Redesigning an antibody Fv against immunity protein 35

The starting design is an antibody Fv that sits with loops from both chains against its target, immunity protein 35 of a Micromonosporaceae polymorphic toxin system. All structures and binding effects here are computed, not measured.

Target: MVSLDEARAAAERFLDLQVRPQHPYTVVILGEYVEDEGDAWLFPYNGTGYIERNDPTEMMLGNYPIRVLKETGAADFSEQ

Starting design: VH: EVTLKESGPALVKPTQTLTLTCTFSGFSFSHYGMAMGWIRQPPGKALEWLANIFSEDLKFYNPSLKNRLTISKDTSKNQVVLTMTNMDPVDTATYYCARFGNRSIKVWGQGTMVTVSS VL: DIQMTQSPSSLSASVGDRVTITCLASEDIGNHVAWYQQKPGKAPKLLIYAADYLESGVPSRFSGSGSGTDYTLTISSLQPEDFATYYCQQLLSAMVTFGGGTKVEIK

Modelled complex:
């Protein structure tokens, strides 16, 4: 079982490898909206231009939270 | 099972306002960053995105139609609603409700055909 | 506003042929490309997301590739059930754009 802090670190590594290289804008985890799904944590993320300036060109669509399994710490895109 | 069902009039007269309702089931529209929206397709033509709405109630519209569209939701009824003003025969199309997944549209409704004619 | 230019608009091919459909984005969209199949009278169906990930249940003869502005859907060996129109879509941001579609006809 991984802690929330370990799960957050896994989500950050996932963003660095799978998300941030694909975007021309800065992407951050929205820490205040992290959700506990029981067997996983959900880490929402979005562009800082959207968060700080309401800039729609930096607001991601279809970027459902990163899902980190509590048992293994494995991170992936959530597929609802 | 996730399902989306569009409902609304099949026939609308020019200048009237169209209201379409998407009733969804099989999920809660509650997680931050979840998105639903509307896409239309005139007969024999390409898909055209109209609007999307996020669970946190942010809304975005196709710029070419922005002054005619309003999207809203009622989570207590599991509904997303599209309103389109000043309908014209060129707006004749099948209208689809959609739920967005990661970097795609994961679920489409069956679509509802709306004909605009006098 | 990101434009997606899809080509060809239509093509005819024989069963067993390799079919390639391209989309060009007006700016770098990363891997934020999805591909859909639509049969007459039906809603579109997701085939490929994130440029090259195959959706569950989609036959392995479908594949996606590309980067930056240039993206391709490939059908490695066309089957009779692959008669359809194919659309690309970008979803880099909240402002969504579809390609114009490619109608695939079997000859």
């Amino acid at each position: 079982m991984v802690s929330l802090d370990e799960a957050r670190a896994a989500a950050e590594r996932f963003l660095d490898l799978q998300v941030r290289p694909q975007h021309p804008y800065t992407v951050v985890i929205l820490g205040e909206y992290v959700e506990d799904e029981g067997d996983a944590w959900l880490f929402p993320y979005n562009g800082t231009g959207y968060i700080e300036r309401n800039d729609p060109t930096e607001m991601m669509l279809g970027n459902y939270p990163i899902r980190v399994l509590k048992e293994t710490g494995a991170a992936d895109f959530s597929e609802q | 099972e996730v399902t989306l069902k569009e409902s609304g009039p099949a026939l609308v007269k020019p200048t009237q306002t169209l209201t379409l309702t998407c009733t969804f089931s099989g999920f809660s529209f509650s997680h931050y960053g979840m998105a639903m929206g509307w896409i239309r397709q005139p007969p024999g033509k390409a898909l055209e995105w109209l609007a999307n709405i996020f669970s946190e109630d942010l809304k975005f519209y196709n710029p070419s139609l922005k002054n005619r569209l309003t999207i809203s939701k009622d989570t207590s009824k599991n509904q997303v609603v599209l309103t389109m003003t000043n309908m014209d025969p060129v707006d004749t199309a099948t209208y689809y409700c959609a739920r967005f997944g990661n970097r795609s549209i994961k679920v489409w409704g069956q679509g509802t055909m709306v004909t605009v004619s006098s | 506003d990101i434009q997606m230019t899809q080509s060809p608009s239509s093509l005819s091919a024989s069963v067993g042929d390799r079919v390639t459909i391209t989309c060009l984005a007006s700016e770098d969209i990363g891997n934020h490309v999805a591909w859909y199949q639509q049969k007459p009278g039906k809603a579109p169906k997701l085939l490929i997301y994130a440029a090259d990930y195959l959706e569950s249940g989609v036959p392995s003869r479908f594949s996606g590739s590309g980067s930056g502005t240039d993206y391709t859907l490939t059908i490695s060996s066309l089957q009779p059930e692959d008669f359809a129109t194919y659309y690309c879509q970008q979803l880099l941001s909240a402002m969504v754009t579809f390609g114009g579609g490619t109608k695939v006809e079997i000859k």

Numbering is sequential along each chain. Binder residues are marked heavy or light, and all others belong to the target. At the centre, heavy Phe54, Leu58, Phe60 and Phe100 cover a largely nonpolar patch formed by target Tyr50, Pro56, Met59 and Leu61. Heavy Arg99 forms a salt bridge with target Glu79, while CDR-L1 meets target Gln22 and His23. Each new design is compared with the best so far, called the working design.

Design 1. With tyrosine in place of both heavy Phe60 and heavy Phe100, and arginine in place of heavy Asn102, predicted binding is about the same. Both rings keep their partners, so the added hydroxyls seem to offer little. The arginine still meets target Phe77 but lacks asparagine's backbone hydrogen bond to Gly62. The start remains the working design.

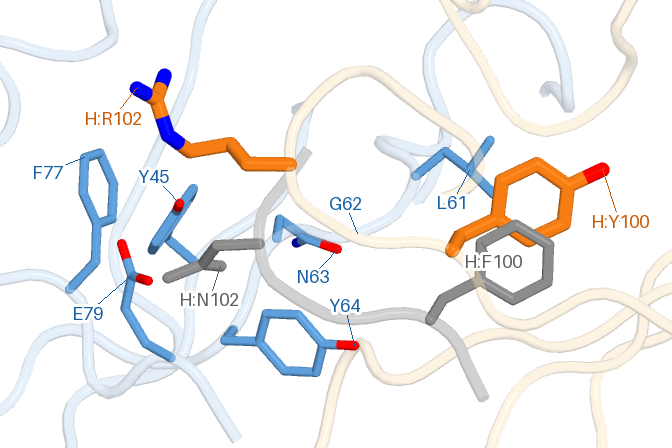
Heavy Arg102 and Tyr100 near target Leu61, Tyr64 and Phe77, with old side chains gray, new ones orange and target residues blue. Throughout, dashed lines are the polar contacts of just the one model drawn; the text goes by what most predictions agree on, which may be fewer bonds.

Design 2. Proline in place of heavy Tyr32, tryptophan in place of heavy Phe60 and arginine in place of heavy Asn102 leave predicted affinity essentially as it is. Tryptophan adds contact with target Asn54 and arginine with Asn63, but proline gives up Leu30. Gains and losses may cancel, and nothing is kept.

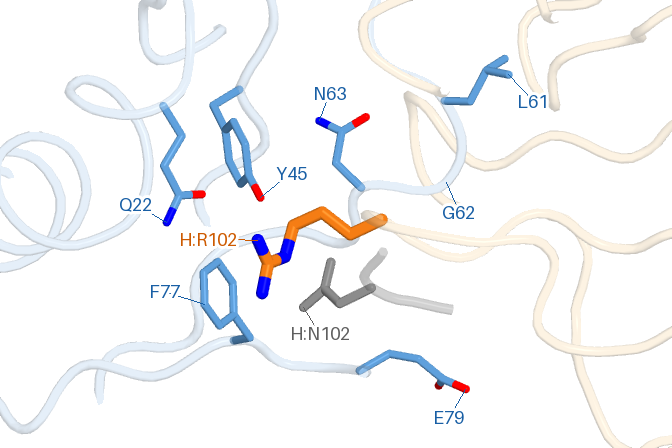
Arginine in place of heavy Asn102, near target Gly62, Asn63 and Phe77.

Design 3. With tyrosine in place of heavy Phe100, arginine in place of heavy Asn102 and tyrosine in place of light Gly30, predicted binding improves greatly. Where glycine only grazed target Gln22, the new ring rests against Gln22 and Pro24, and proline is a good partner for an aromatic face. The arginine's backbone bonds to target Gln80 instead of Gly62. Design 1 shares both heavy edits, which points to light Tyr30 without strictly isolating it. This becomes the working design.

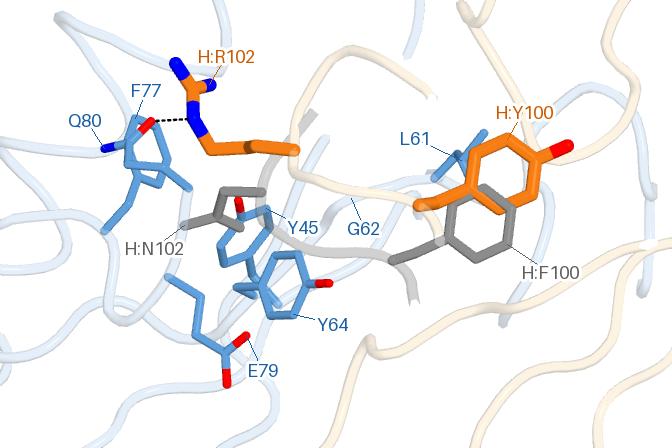
Heavy Arg102 and Tyr100 near target Leu61, Phe77 and Gln80.

Design 4. Lysine in place of heavy Gly33 and proline in place of light Leu92 are expected to make the binder hold far less tightly. The glycine lay close to target Gly62, Asn63 and Tyr64, and the leucine against Pro24. No reliable pose emerges, so crowding by lysine or loop distortion by proline remains conjecture. Both edits are dropped.

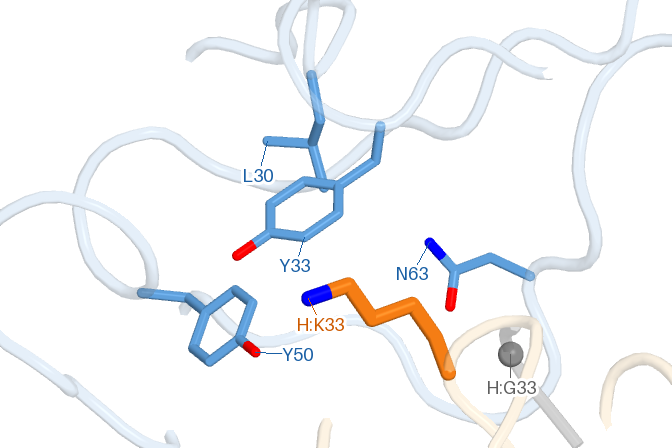
Lysine in place of heavy Gly33, shown with target Tyr33, Tyr50 and Asn63.

Design 5. Histidine in place of heavy Gly33, asparagine in place of heavy Phe54, threonine in place of light Tyr30 and isoleucine in place of light Met95 send predicted affinity sharply down. Histidine reaches target Tyr64 and Pro65, and isoleucine Pro56. However, threonine loses Pro24, and asparagine gives up Leu61 while bonding to Tyr50. Lost aromatic packing may outweigh the gains, and the set is discarded.

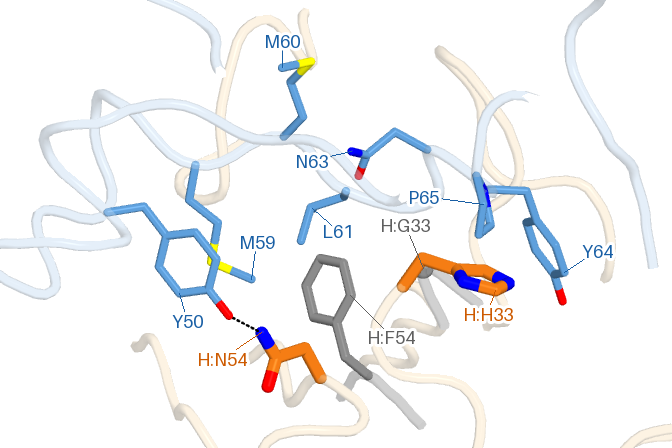
Heavy His33 and Asn54 near target Tyr50, Met59, Tyr64 and Pro65.

Design 6. Carrying serine in place of heavy Leu58 and tryptophan in place of heavy Phe60, the modelled complex appears more stable. Serine largely withdraws from target Tyr50 and Met59, while tryptophan keeps Tyr50, Pro56 and Met59. A smaller neighbour may let the broader ring settle better, though no new contact demonstrates this. Both edits join the working design.

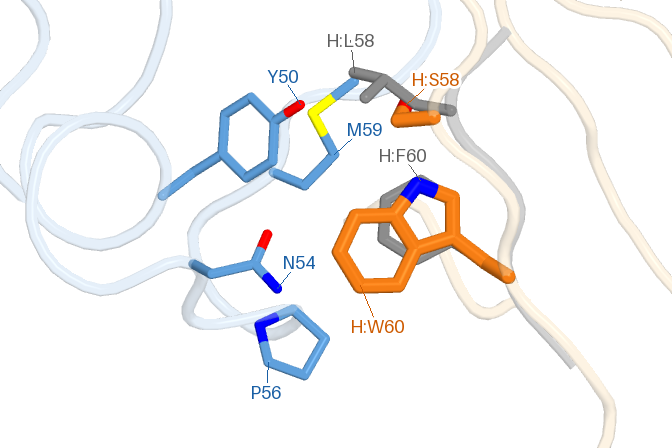
Heavy Trp60 and Ser58 beside target Tyr50, Pro56 and Met59.

Design 7. With phenylalanine in place of heavy Tyr32, valine in place of heavy Phe54, glutamate in place of light His32 and tyrosine in place of light Leu92, the predicted interaction is largely unaffected. The new tyrosine gains target Pro24 and Thr57, but valine loses Met60 and Leu61, and hydrogen bonds to His23 and Asn46 disappear. The trade seems even and is not adopted.

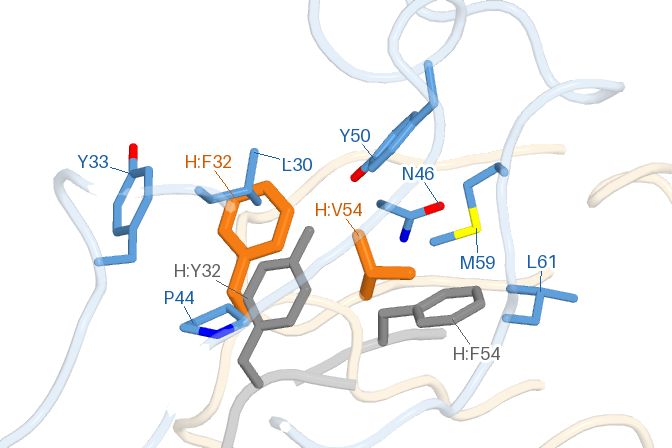
Heavy Phe32 and Val54 near target Leu30, Tyr33, Pro44 and Met59.

Design 8. Arginine in place of heavy Ser30, alanine in place of heavy Phe54, glutamate in place of light His32 and phenylalanine in place of light Leu92 improve predicted affinity. Arginine pairs with the negative charge of target Glu35, where serine had no steady partner. Phenylalanine covers Pro24 and Thr57, where leucine made only glancing contacts. Alanine and glutamate surrender most of their predecessors' contacts. The pose also shifts, so no single edit can claim the gain. All four enter the working design.

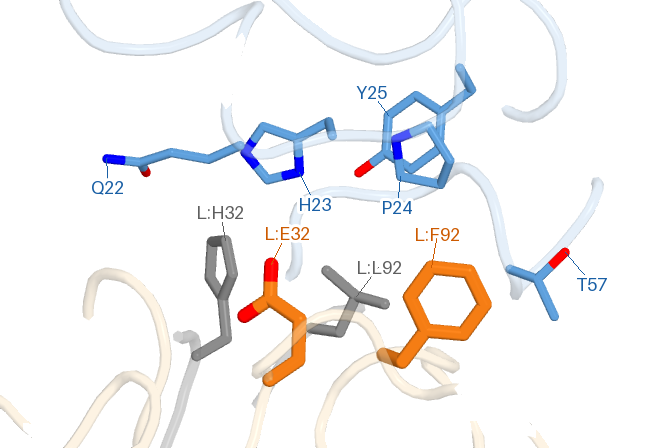
Light Phe92 and Glu32 near target His23, Pro24 and Thr57.

Design 9. With phenylalanine in place of heavy Tyr32, asparagine in place of heavy Ala35, threonine in place of heavy Gly101 and leucine in place of light Tyr30, predicted binding suffers. Leucine retains target Pro24, and asparagine adds a bond to Gly62. Yet heavy Gly33 and Met34 lose backbone bonds to target Gly62 and Asn63, suggesting a displaced CDR-H1. The working design stands.

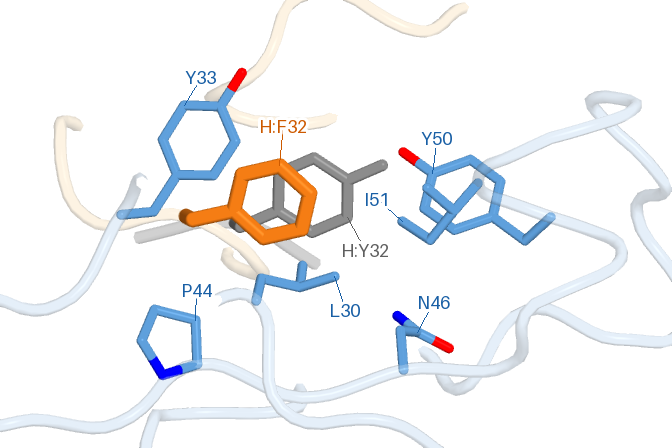
Phenylalanine in place of heavy Tyr32, among target Leu30, Tyr33, Pro44 and Ile51.

Design 10. Asparagine in place of heavy Tyr32, phenylalanine in place of heavy Gly33 and leucine in place of heavy Glu56 are expected to loosen the binder's hold. Asparagine abandons the nonpolar patch around target Leu30 and Ile51, and leucine cannot keep glutamate's hydrogen bond to Tyr50. Phenylalanine finds Glu35, Pro44 and Pro65, but glycine's backbone pairing is gone. None is retained.

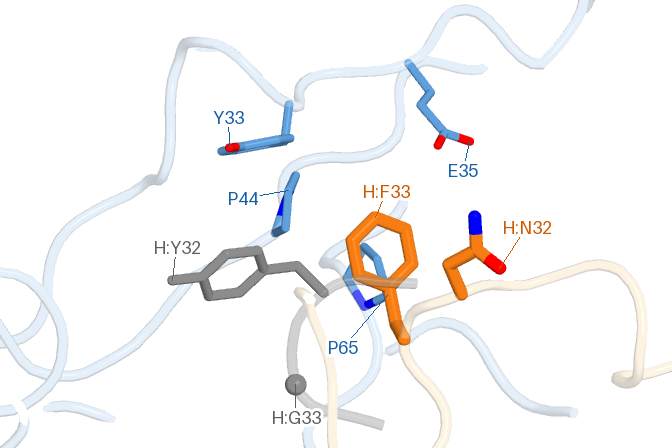
Heavy Phe33 and Asn32 near target Glu35, Pro44 and Pro65, with the old binder laid onto the new pose.

Design 11. Methionine in place of light Tyr30 and glutamine in place of light Ala94 lower predicted affinity steeply. Glutamine adds contacts around target Met59 and Leu61, but methionine scarcely reaches Pro24, and light Phe92 leaves target Pro24 and Thr57. Losing both rings from that proline is a plausible cause. The edits are set aside.

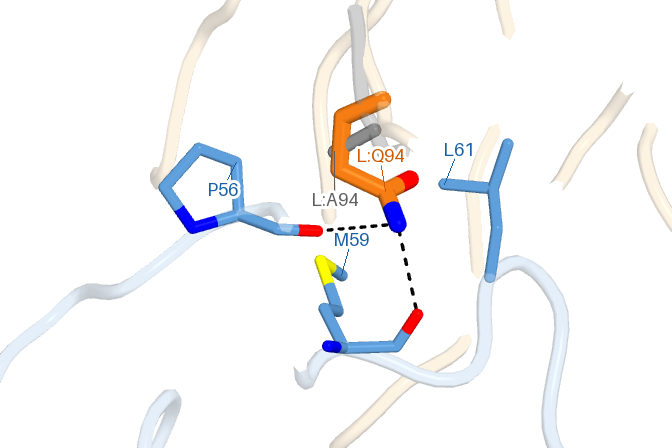
Glutamine in place of light Ala94, beside target Pro56, Met59 and Leu61.

Design 12. Carrying lysine in place of heavy Arg30, phenylalanine in place of heavy Trp60 and threonine in place of light Val96, the modelled complex appears about as stable as before. The salt bridge to target Glu35 goes, while phenylalanine keeps tryptophan's partners and adds Met59. Neither the bridge nor the larger ring seems indispensable. The working design is unchanged.

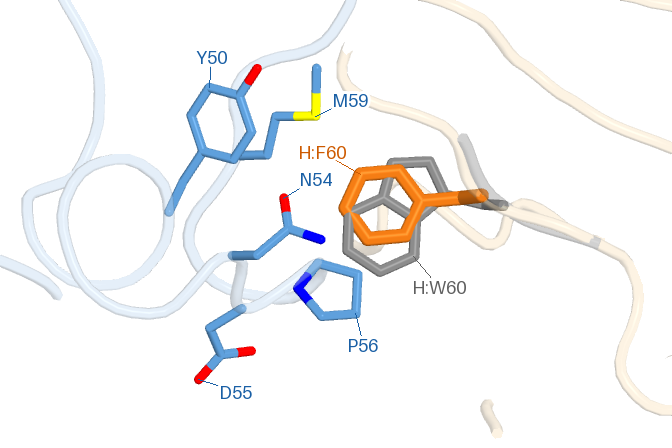
Phenylalanine in place of heavy Trp60, near target Tyr50, Asn54, Pro56 and Met59.

Design 13. With tyrosine in place of heavy Arg99, methionine in place of heavy Tyr100 and serine in place of light Tyr30, the predicted interaction is less favourable. Methionine still meets target Leu61, but tyrosine offers Glu79 a hydrogen bond instead of an opposite charge, and serine hardly reaches Pro24. Either loss could matter, and nothing carries forward.

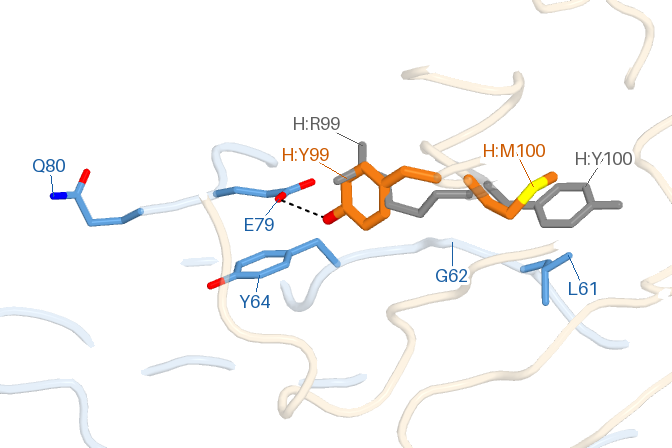
Heavy Tyr99 and Met100 near target Leu61, Tyr64 and Glu79.

Design 14. Asparagine in place of heavy Phe27 and valine in place of heavy Tyr32 weaken predicted affinity. Tyrosine spanned target Leu30, Tyr33, Tyr50 and Ile51, whereas the shorter valine reaches only Tyr33. The phenylalanine had little target contact but may have supported the loop. Both edits are dropped.

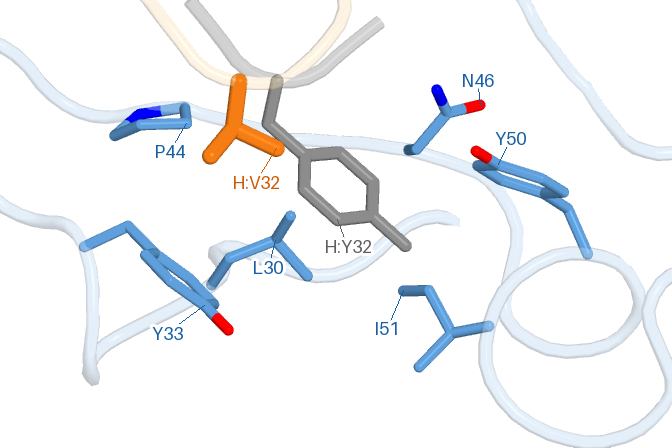
Valine in place of heavy Tyr32, shown with target Leu30, Tyr33, Tyr50 and Ile51.

Design 15. With phenylalanine in place of heavy Tyr32 and methionine in place of heavy Tyr100, predicted binding declines. Both positions keep the same partners, so the contacts do not explain the result. The working design keeps its tyrosines.

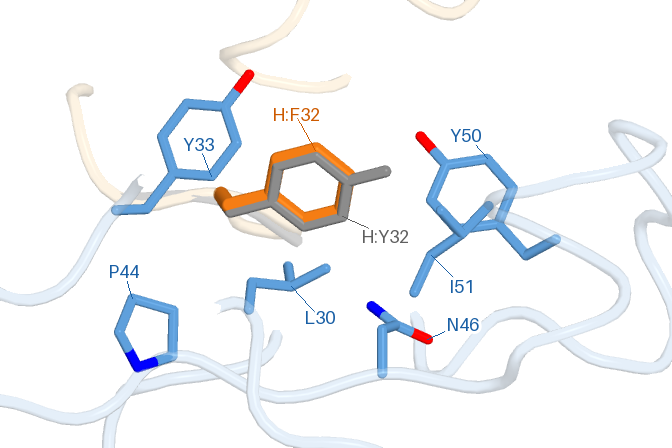
Phenylalanine in place of heavy Tyr32, near target Leu30, Tyr33, Tyr50 and Ile51.

Design 16. Leucine in place of heavy Ser28, lysine in place of heavy Arg30, phenylalanine in place of heavy Tyr32 and threonine in place of light Val96 are expected to leave the binder holding much as before. Links to target Gln80 and Glu35 lapse, while the ring keeps most of its patch. This tolerance hints that methionine was the costlier edit in design 15. No edit is adopted.

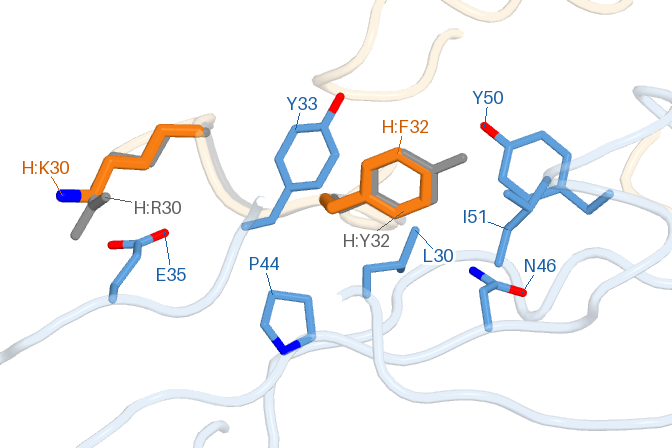
Heavy Phe32 and Lys30 near target Leu30, Tyr33, Glu35 and Tyr50.

Design 17. Serine in place of heavy Arg99 and tyrosine in place of light Ser93 bring predicted affinity down. Serine loses the salt bridge to target Glu79 and the hydrogen bonds to Tyr64 and Gln80. Tyrosine gains target Thr57 just as light Phe92 loses it, probably offering little compensation. Neither is kept.

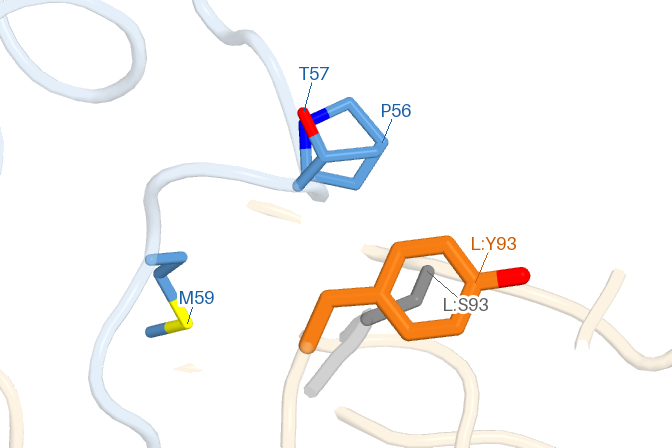
Tyrosine in place of light Ser93, near target Pro56, Thr57 and Met59.

Design 8 is the best overall and is predicted to bind far better than the start. It combines the edits of designs 3, 6 and 8.

Final design: VH: EVTLKESGPALVKPTQTLTLTCTFSGFSFRHYGMAMGWIRQPPGKALEWLANIASEDSKWYNPSLKNRLTISKDTSKNQVVLTMTNMDPVDTATYYCARYGRRSIKVWGQGTMVTVSS VL: DIQMTQSPSSLSASVGDRVTITCLASEDIYNEVAWYQQKPGKAPKLLIYAADYLESGVPSRFSGSGSGTDYTLTISSLQPEDFATYYCQQLFSAMVTFGGGTKVEIK

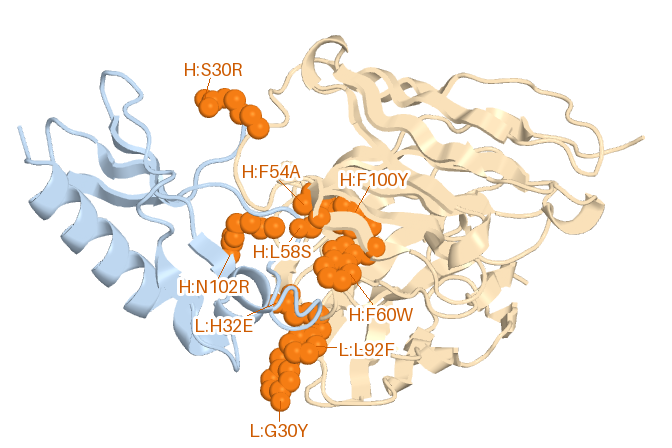
The final complex, with the target pale blue, the binder pale orange and side chains that differ from the start as orange spheres.

The predictions favour aromatic rings at light 30 and light 92 against target Pro24, at heavy 32 on the patch around target Leu30 and Tyr33, and at heavy 100 against target Leu61. At heavy 60, either tryptophan or phenylalanine serves beside a small serine at heavy 58. They also favour arginine at heavy 99, facing target Glu79, and glycine at heavy 33, whose backbone pairs with target Gly62 and Asn63. The salt bridge from heavy 30 appears optional.

The edits to avoid are those that enlarge heavy Gly33, remove the charge of heavy Arg99, or take the ring from light Tyr30 or, in the final pose, from heavy Tyr32 or Tyr100. Because every design combines several edits, these preferences are inferences from recurring patterns.